User: What surface does this minibinder cover on its target, peptidyl-tRNA hydrolase?

Target: MKMVIIVRTDIKMGKGKIAAQVAHAAVSLVIDILNSSNSRWKSWLFEWLNEGQPKIVVKVNSIVELNTKIEEAKELGLPISLIEDAGRTQLEPGTVTCGGIGPSEDYLIDKITGDLKLL

Starting binder: VSEEDRRLVEGYVAFSREDLRGLSQEQKAIFFLVAVDAYAGMSDDEEAVAEYMLESYGELLDPAARAELERRYAEALEENRKNPEYGLRR

This is the structural model for those sequences.
């Protein structure tokens, strides 16, 4: 089981900002799964928890590429999240900074994001 | 923990209490454990992250669930002290 977080590198973010947005995406995914009625998502979540919560952080160069990967995840029925900047930093409020997928089976995550480079 | 690291956690940790309130006590504990794990990479002080989470959202847990979570945090912090990577940072 693994979770993947996709960060946009076409916008400027300091390392601390990136780390905060990645963490926000991971927690938001878990909250959404726990509030859902999807037993498959919950089964994946609990197995991922038992494996030590493995996370992979990858990058894309555009909002279009990010949205394409998120749509692919939706089509496979995977959990997704999109994170917007709240305007507490140098970014415009409402800027999508990253997206999360999973946690899910490795082969499903790799099918969507296996071609992306690590951040 | 540096003051800058503490500010980053405080500035970006903003989850809806309404979304959390409907969770079971066990599910709320999962939220706390995932949050500390995810934010640990931002801060060298997991204890500060855990304290912030309990101060900010701890009212959502009943006393027994909170005590168990605090025990889990203490175990995780002790295992991190045994990790040579913590010693090598200093």
């Amino acid at each position: 089981m693994k979770m993947v977080i996709i960060v946009r590198t076409d916008i400027k973010m300091g390392k601390g900002k990136i780390a905060a947005q990645v963490a926000h995406a991971a927690v938001s995914l878990v909250i959404d799964i726990l509030n859902s009625s999807n037993s498959r998502w919950k089964s994946w979540l609990f197995e991922w928890l038992n494996e030590g919560q493995p996370k992979i952080v990858v990058k894309v160069n555009s909002i279009v590429e990010l949205n394409t990967k998120i749509e692919e995840a939706k089509e496979l029925g995977l959990p997704i999240s999109l994170i917007e900047d709240a305007g507490r930093t140098q970014l415009e409020p409402g800027t999508v900074t990253c997206g999360g997928i999973g946690p899910s089976e490795d082969y499903l995550i790799d099918k969507i994001t296996g071609d992306l480079k690590l951040l | 923990v540096s003051e800058e690291d503490r500010r980053l956690v405080e500035g970006y940790v903003a989850f809806s209490r309404e979304d959390l309130r409907g969770l079971s006590q066990e599910q709320k504990a999962i939220f706390f454990l995932v949050a500390v794990d995810a934010y640990a990479g931002m801060s060298d002080d997991e204890e500060a992250v855990a304290e912030y989470m309990l101060e900010s959202y701890g009212e959502l847990l009943d006393p027994a669930a909170r005590a168990e979570l605090e025990r889990r945090y203490a175990e995780a912090l002790e295992e991190n002290r045994k990790n040579p990577e913590y010693g090598l940072r200093r």

Advisor: It covers a largely nonpolar target helix running from about G16 to N35, along with nearby F46, W48 and L49 and a polar rim that includes Q53, K55 and R88. The 90-residue binder meets this surface mainly with its first two helices. All the complexes described here are models, and the binding outcomes are predictions drawn from them, not measurements.

User: Taking the start as the working design, what do G11Y and D37Y do?

Advisor: In helix 1, the backbone of G11 hydrogen-bonds to target R88. In helix 2, D37 lies against target Q53 and forms a salt bridge with K55. Predicted affinity falls sharply, and the candidate has no reliably modeled pose. Added bulk or the lost charge pair could be responsible.

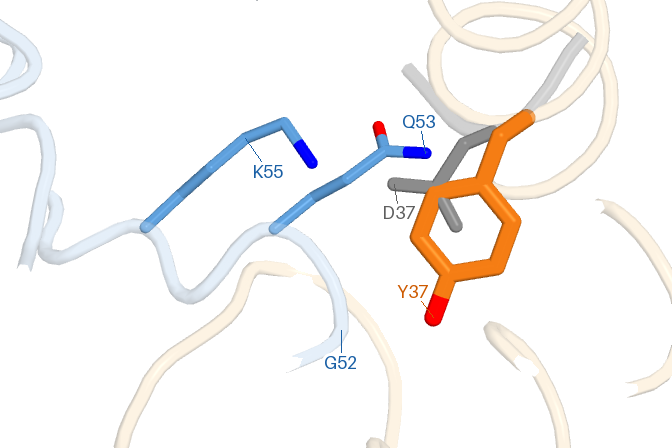
D37Y near target G52, Q53 and K55, with the old side chain gray, the new one orange and target residues blue. Each close-up shows one of several predicted models, with close polar atoms joined by dashes; some don't hold up in repeat predictions, and the text doesn't count them.

User: What about Y12K, Q27Y, V34M and D37T together?

Advisor: Binder Y12 touches target K17, A20 and T89, and Q27 touches target L34. Binder V34 sits against target V27, V30 and W48, while D37 pairs with K55. The set is computed to be strongly unfavorable. The binder cannot be placed with confidence, so contacts cannot single out a cause.

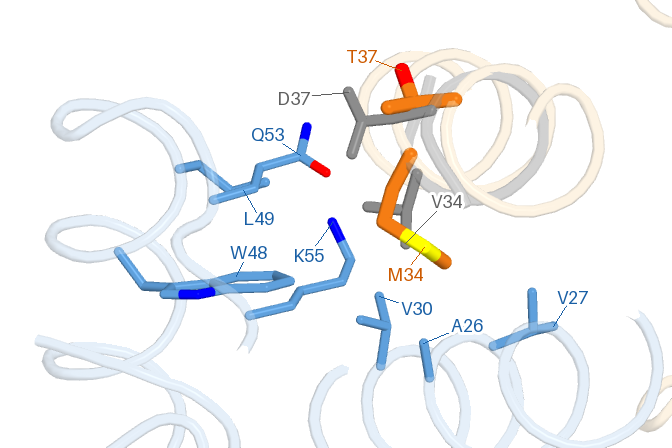
V34M and D37T among target V27, V30, W48, Q53 and K55.

User: And Y39R alone?

Advisor: Y39, in helix 2, rests on target A23. With arginine, predicted affinity falls steeply. No dependable pose emerges, though a charged group plausibly suits this nonpolar patch poorly.

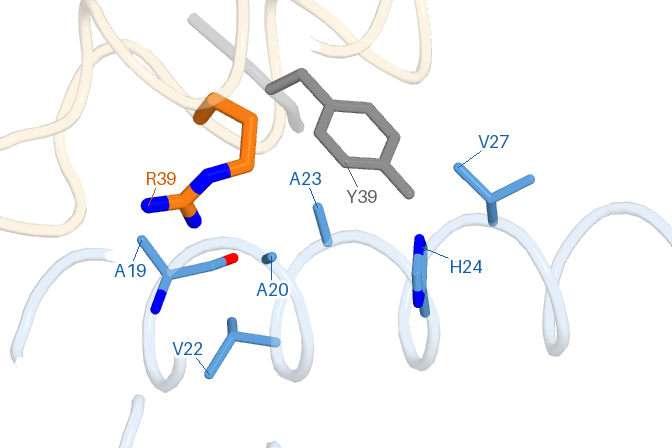
Y39R beside target A19, A20 and A23.

User: How does I30Y fare?

Advisor: I30, also in helix 2, nestles against target L34, F46 and L49. The mutation is computed to be highly unfavorable. The pose is uncertain, but tyrosine may be too large or too polar for that hydrophobic cluster.

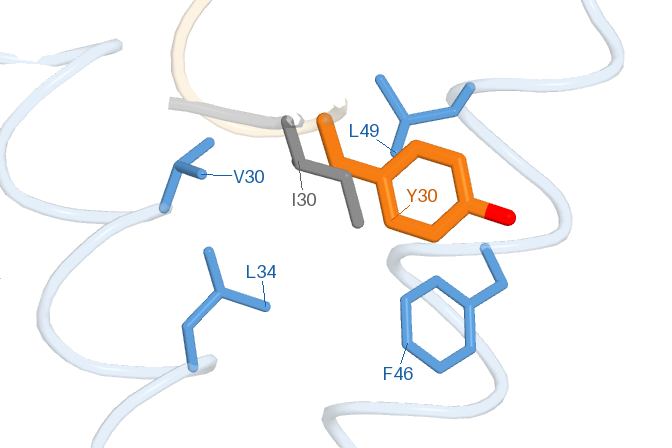
I30Y with target V30, L34, F46 and L49.

User: What happens with Y12L?

Advisor: This removes the ring lying against target K17, A20 and T89. Predicted affinity rises greatly, and the candidate becomes the working design. The binder shifts, with L12 meeting target A23 and H24. Binder L8, D19 and V34 gain contacts with target A20, I31 and A26, respectively, although F15 leaves target V27 and I31 and D19 loses its backbone hydrogen bond to N35. A smaller hydrophobic side chain probably lets the helices settle together better.

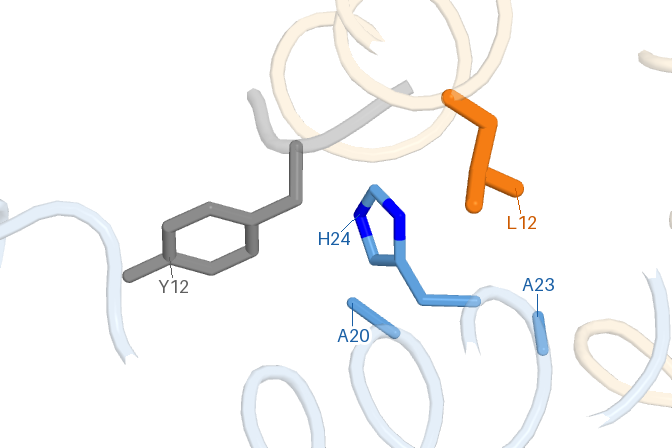
Y12L near target A20, A23 and H24, with the old binder laid onto the new pose.

User: From there, what do L12K and A38I do?

Advisor: L12 covers target A23 and H24, and A38 in helix 2 touches target A23 and K55. Predicted affinity falls a long way. The pose moves, K12 finds no lasting partner, and I38 additionally reaches target A26 and V27. Lysine may forfeit the leucine's packing while isoleucine pushes the helices out of register, but their effects are not separated.

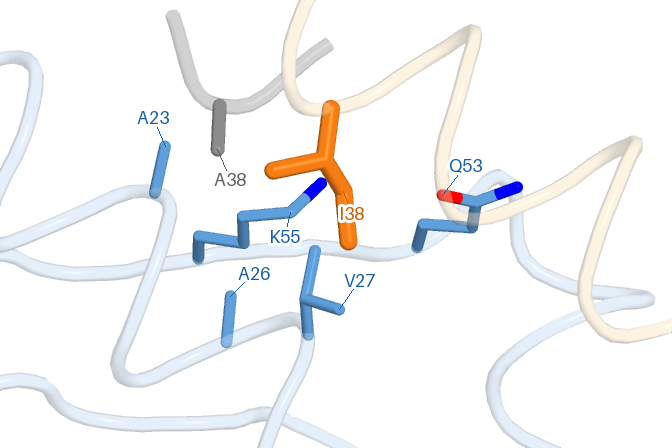
A38I beside target A23, A26, V27 and K55.

User: What about reversing a charge with D19K?

Advisor: D19, in helix 1, leans on target I31. Predicted affinity is essentially unchanged, so the mutation is not kept. K19 retains that contact and forms a salt bridge with target D32, while binder L20 and L23 also reach I31. Binder L8 loses target G16, which may offset the gains.

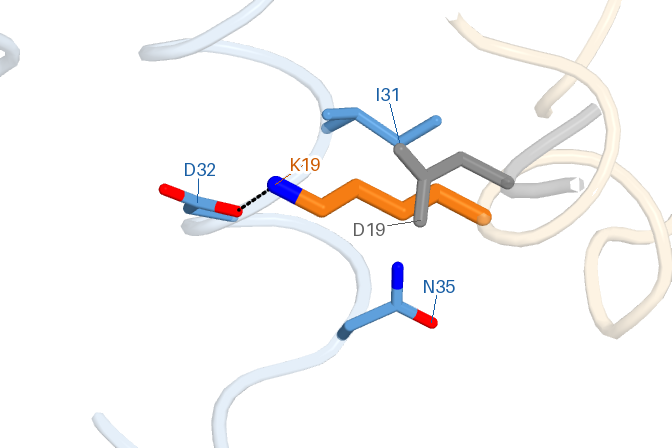
D19K near target I31, D32 and N35.

User: How do F15D and L33A fare?

Advisor: F15 in helix 1 lies against target H24, while L33 in helix 2 only grazes target L49 and Q53. The pair is computed to be favorable, and both join the working design. D15 hydrogen-bonds to H24 and forms a salt bridge with target R88, whereas A33 just brushes Q53. Aspartate seems well matched to those polar partners, though the gain cannot be assigned to it alone.

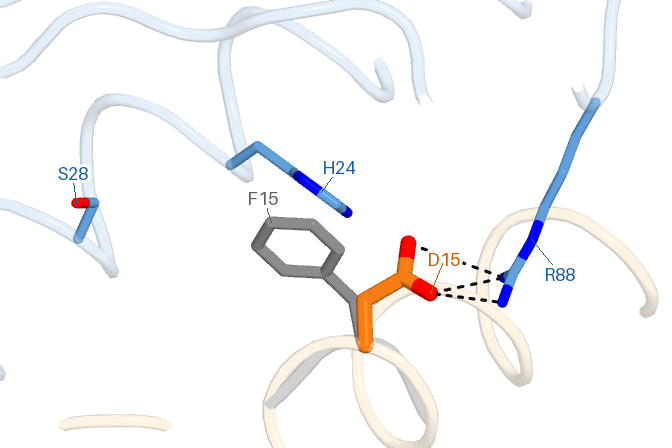
F15D with target H24, S28 and R88.

User: What if D19K comes with F31A?

Advisor: Binder D19 touches target I31, and F31 in helix 2 touches target V27 and I31. Predicted affinity holds about level, and neither mutation is kept. Both new side chains only skim the target, but binder L20 and L23 pick up target I31 and L34, perhaps compensating for the missing ring.

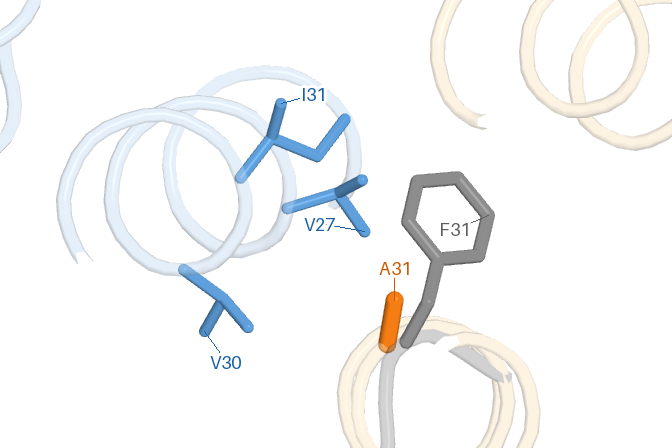
F31A facing target V27, V30 and I31.

User: And D19K alone on this working design?

Advisor: D19 again starts against target I31. There is little change in predicted affinity, so the working design stands. The salt bridge to target D32 forms and binder L20 and L23 gain packing, but D15 loses its hydrogen bond to target H24. These changes may roughly cancel.

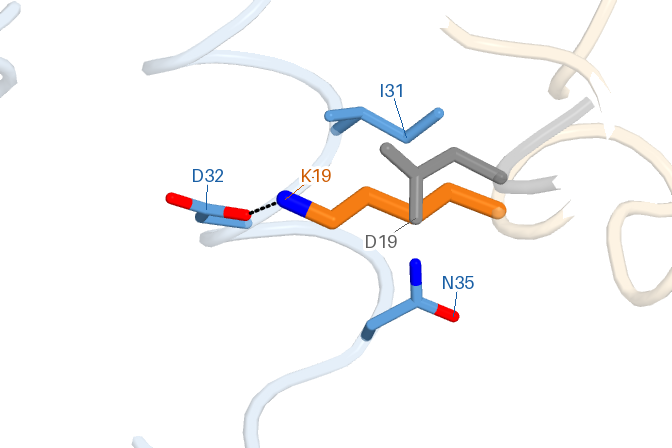
D19K alongside target I31, D32 and N35.

User: What do V34Q and E85F do?

Advisor: Binder V34 sits among target A26, V27, V30 and W48, and E85, in a loop, lightly touches target K55 and I56. Predicted affinity falls. Q34 keeps W48 but turns toward target Q53 and hydrogen-bonds to K55, while F85 merely brushes target L118. Leaving the hydrophobic patch is the likeliest cost, though V34Q is not isolated.

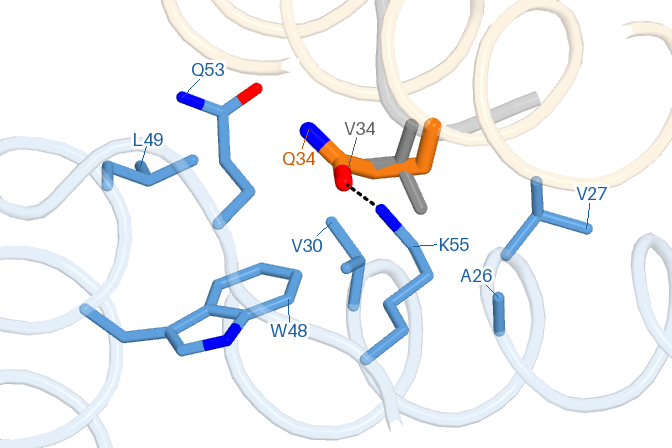
V34Q among target A26, V27, V30, W48, Q53 and K55.

User: How about G11D, D37H, Y39M and G87D?

Advisor: Binder G11 and loop residue G87 graze target H24 and K55, respectively. D37 pairs with K55, and Y39 now covers target A19 and A20. Predicted affinity stays about the same, and the set is not adopted. D11 forms a salt bridge with target R88, H37 hydrogen-bonds to K55, M39 spans target A19, A20 and A23, and D87 has no stable partner. Histidine and methionine seem to preserve their predecessors' roles, while loss of the bond from binder D15 to H24 may offset the new bridge.

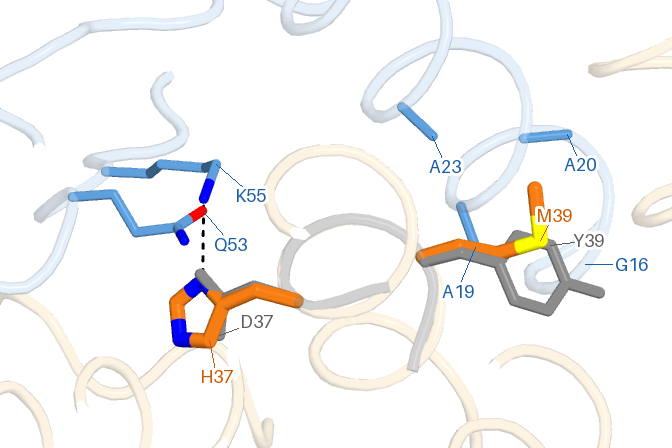
Y39M and D37H with target A19, A20, A23, Q53 and K55.

User: What comes of D15F with L20A?

Advisor: Binder D15 engages target H24 and R88, while L20 in helix 1 has no consistent contact. Predicted affinity hardly moves, leaving the working design as it is. F15 rests against target H24 and S28, and the new alanine grazes target I31. Ring packing may replace the polar bonds, suggesting that aspartate is not essential here.

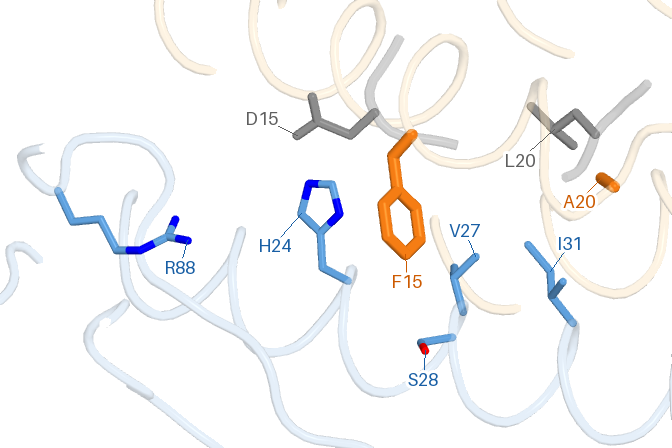
D15F and L20A near target H24, S28, I31 and R88.

User: And D15Y with Y39M?

Advisor: D15 has those same partners, and Y39 lies over target A19 and A20. This candidate is computed to be very unfavorable. Y15 touches target H24 and hydrogen-bonds to S28, M39 touches only target A23, and binder L12 loses both A23 and H24. Since F15 and M39 are each tolerated in other candidates, the tyrosine hydroxyl may be displacing helix 1, although the combination could be responsible.

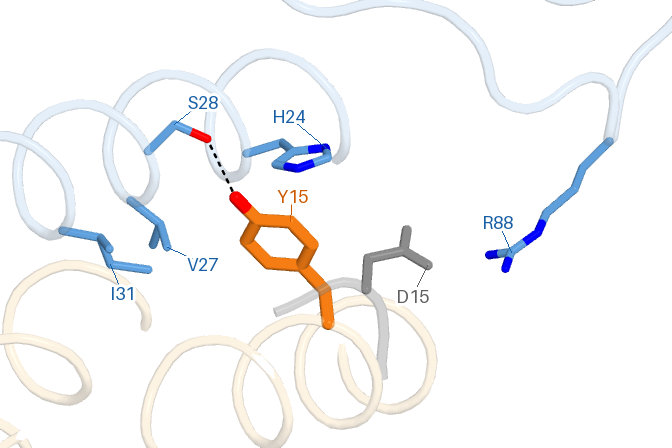
D15Y beside target H24, S28 and R88.

User: What about combining D19K, L20A, F31A and E75F?

Advisor: Binder D19 touches target I31, L20 lacks a steady partner, and F31 touches target V27 and I31. E75, in helix 4, skims target L49 and G52. Predicted affinity rises, and all four enter the working design. Binder K19, A20 and A31 all meet target I31, with K19 also reaching S28 and pairing with D32. F75 lies on target N50 and G52, and binder S16 and L23 gain contacts too. The alanines may allow a closer fit while phenylalanine extends the interface, but no single mutation can be credited.

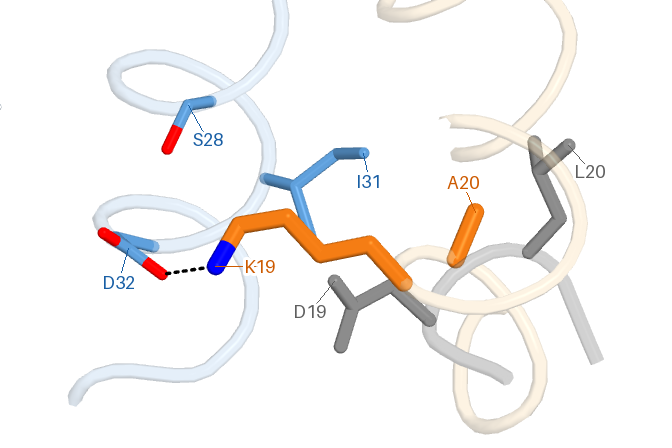
D19K and L20A with target S28, I31 and D32.

User: How do D15Q, K19Y, A33Y and A35D fare?

Advisor: Binder D15 and K19 form salt bridges with target R88 and D32. In helix 2, A33 brushes target Q53 and A35 touches target V27. Predicted affinity falls sharply. Both bridges disappear, although Y19 hydrogen-bonds to D32 and Y33 meets Q53. Q15 scarcely reaches target H24, and D35 puts a charge against nonpolar V27. That mismatch and the lost bridges probably outweigh the gains.

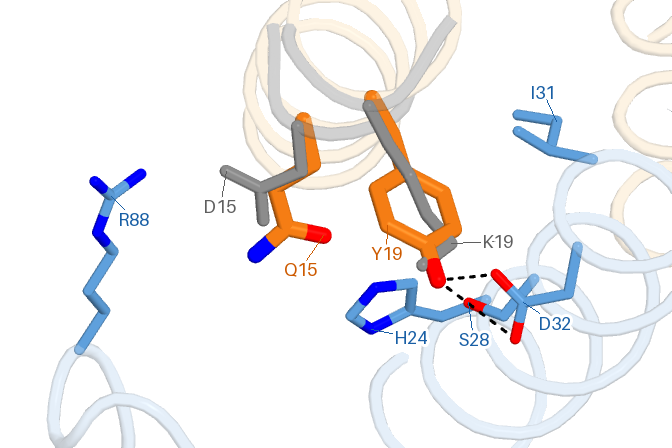
K19Y and D15Q near target H24, S28, I31, D32 and R88.

User: What do R72Y and N80H do?

Advisor: Both sit in helix 4, where R72 grazes target L49 and Q53 and N80 makes no lasting contact. The pair is computed to be roughly neutral and is not kept. Y72 settles against L49 while H80 stays free, so this extra edge contact apparently adds little.

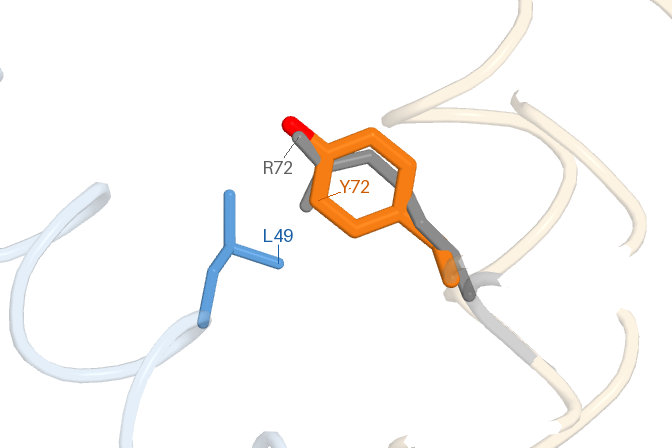
R72Y beside target L49.

User: Which design is best overall, and what does this target want from a binder?

Advisor: The best carries Y12L, F15D, D19K, L20A, F31A, L33A and E75F. Its predicted affinity is far above that of the start, and its interface is modeled with confidence.

Final binder: VSEEDRRLVEGLVADSREKARGLSQEQKAIAFAVAVDAYAGMSDDEEAVAEYMLESYGELLDPAARAELERRYAFALEENRKNPEYGLRR

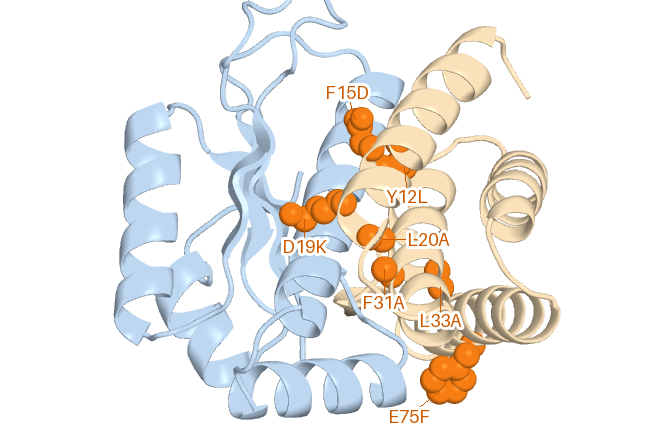
The whole final complex, with the target pale blue, the binder pale orange and side chains that differ from the start as orange spheres.

The predictions favor a center of modestly sized hydrophobic side chains: binder L12 on target A23 and H24, I30 on target F46 and L49, and V34 on target A26, V30 and W48. Leucine at 12 has the clearest individual support. Alanines at binder positions 20, 31, 35 and 38 fit close to the target helix, and Y39 covers target A19 and A20.

Around the rim, the favored design pairs binder D15 with target H24 and R88, K19 with D32, D37 with K55 and D44 with K15, while binder F75 covers target N50 and G52. An added salt bridge does not by itself guarantee higher predicted affinity.

The predictions argue against tyrosine at binder position 30 and arginine at 39. Less directly, because these mutations come in groups, they also disfavor lysine at 12, tyrosine at 15 or 37, glutamine at 34, aspartate at 35 and isoleucine at 38. Overall, they favor a snug, nonpolar center with complementary charges at its edge.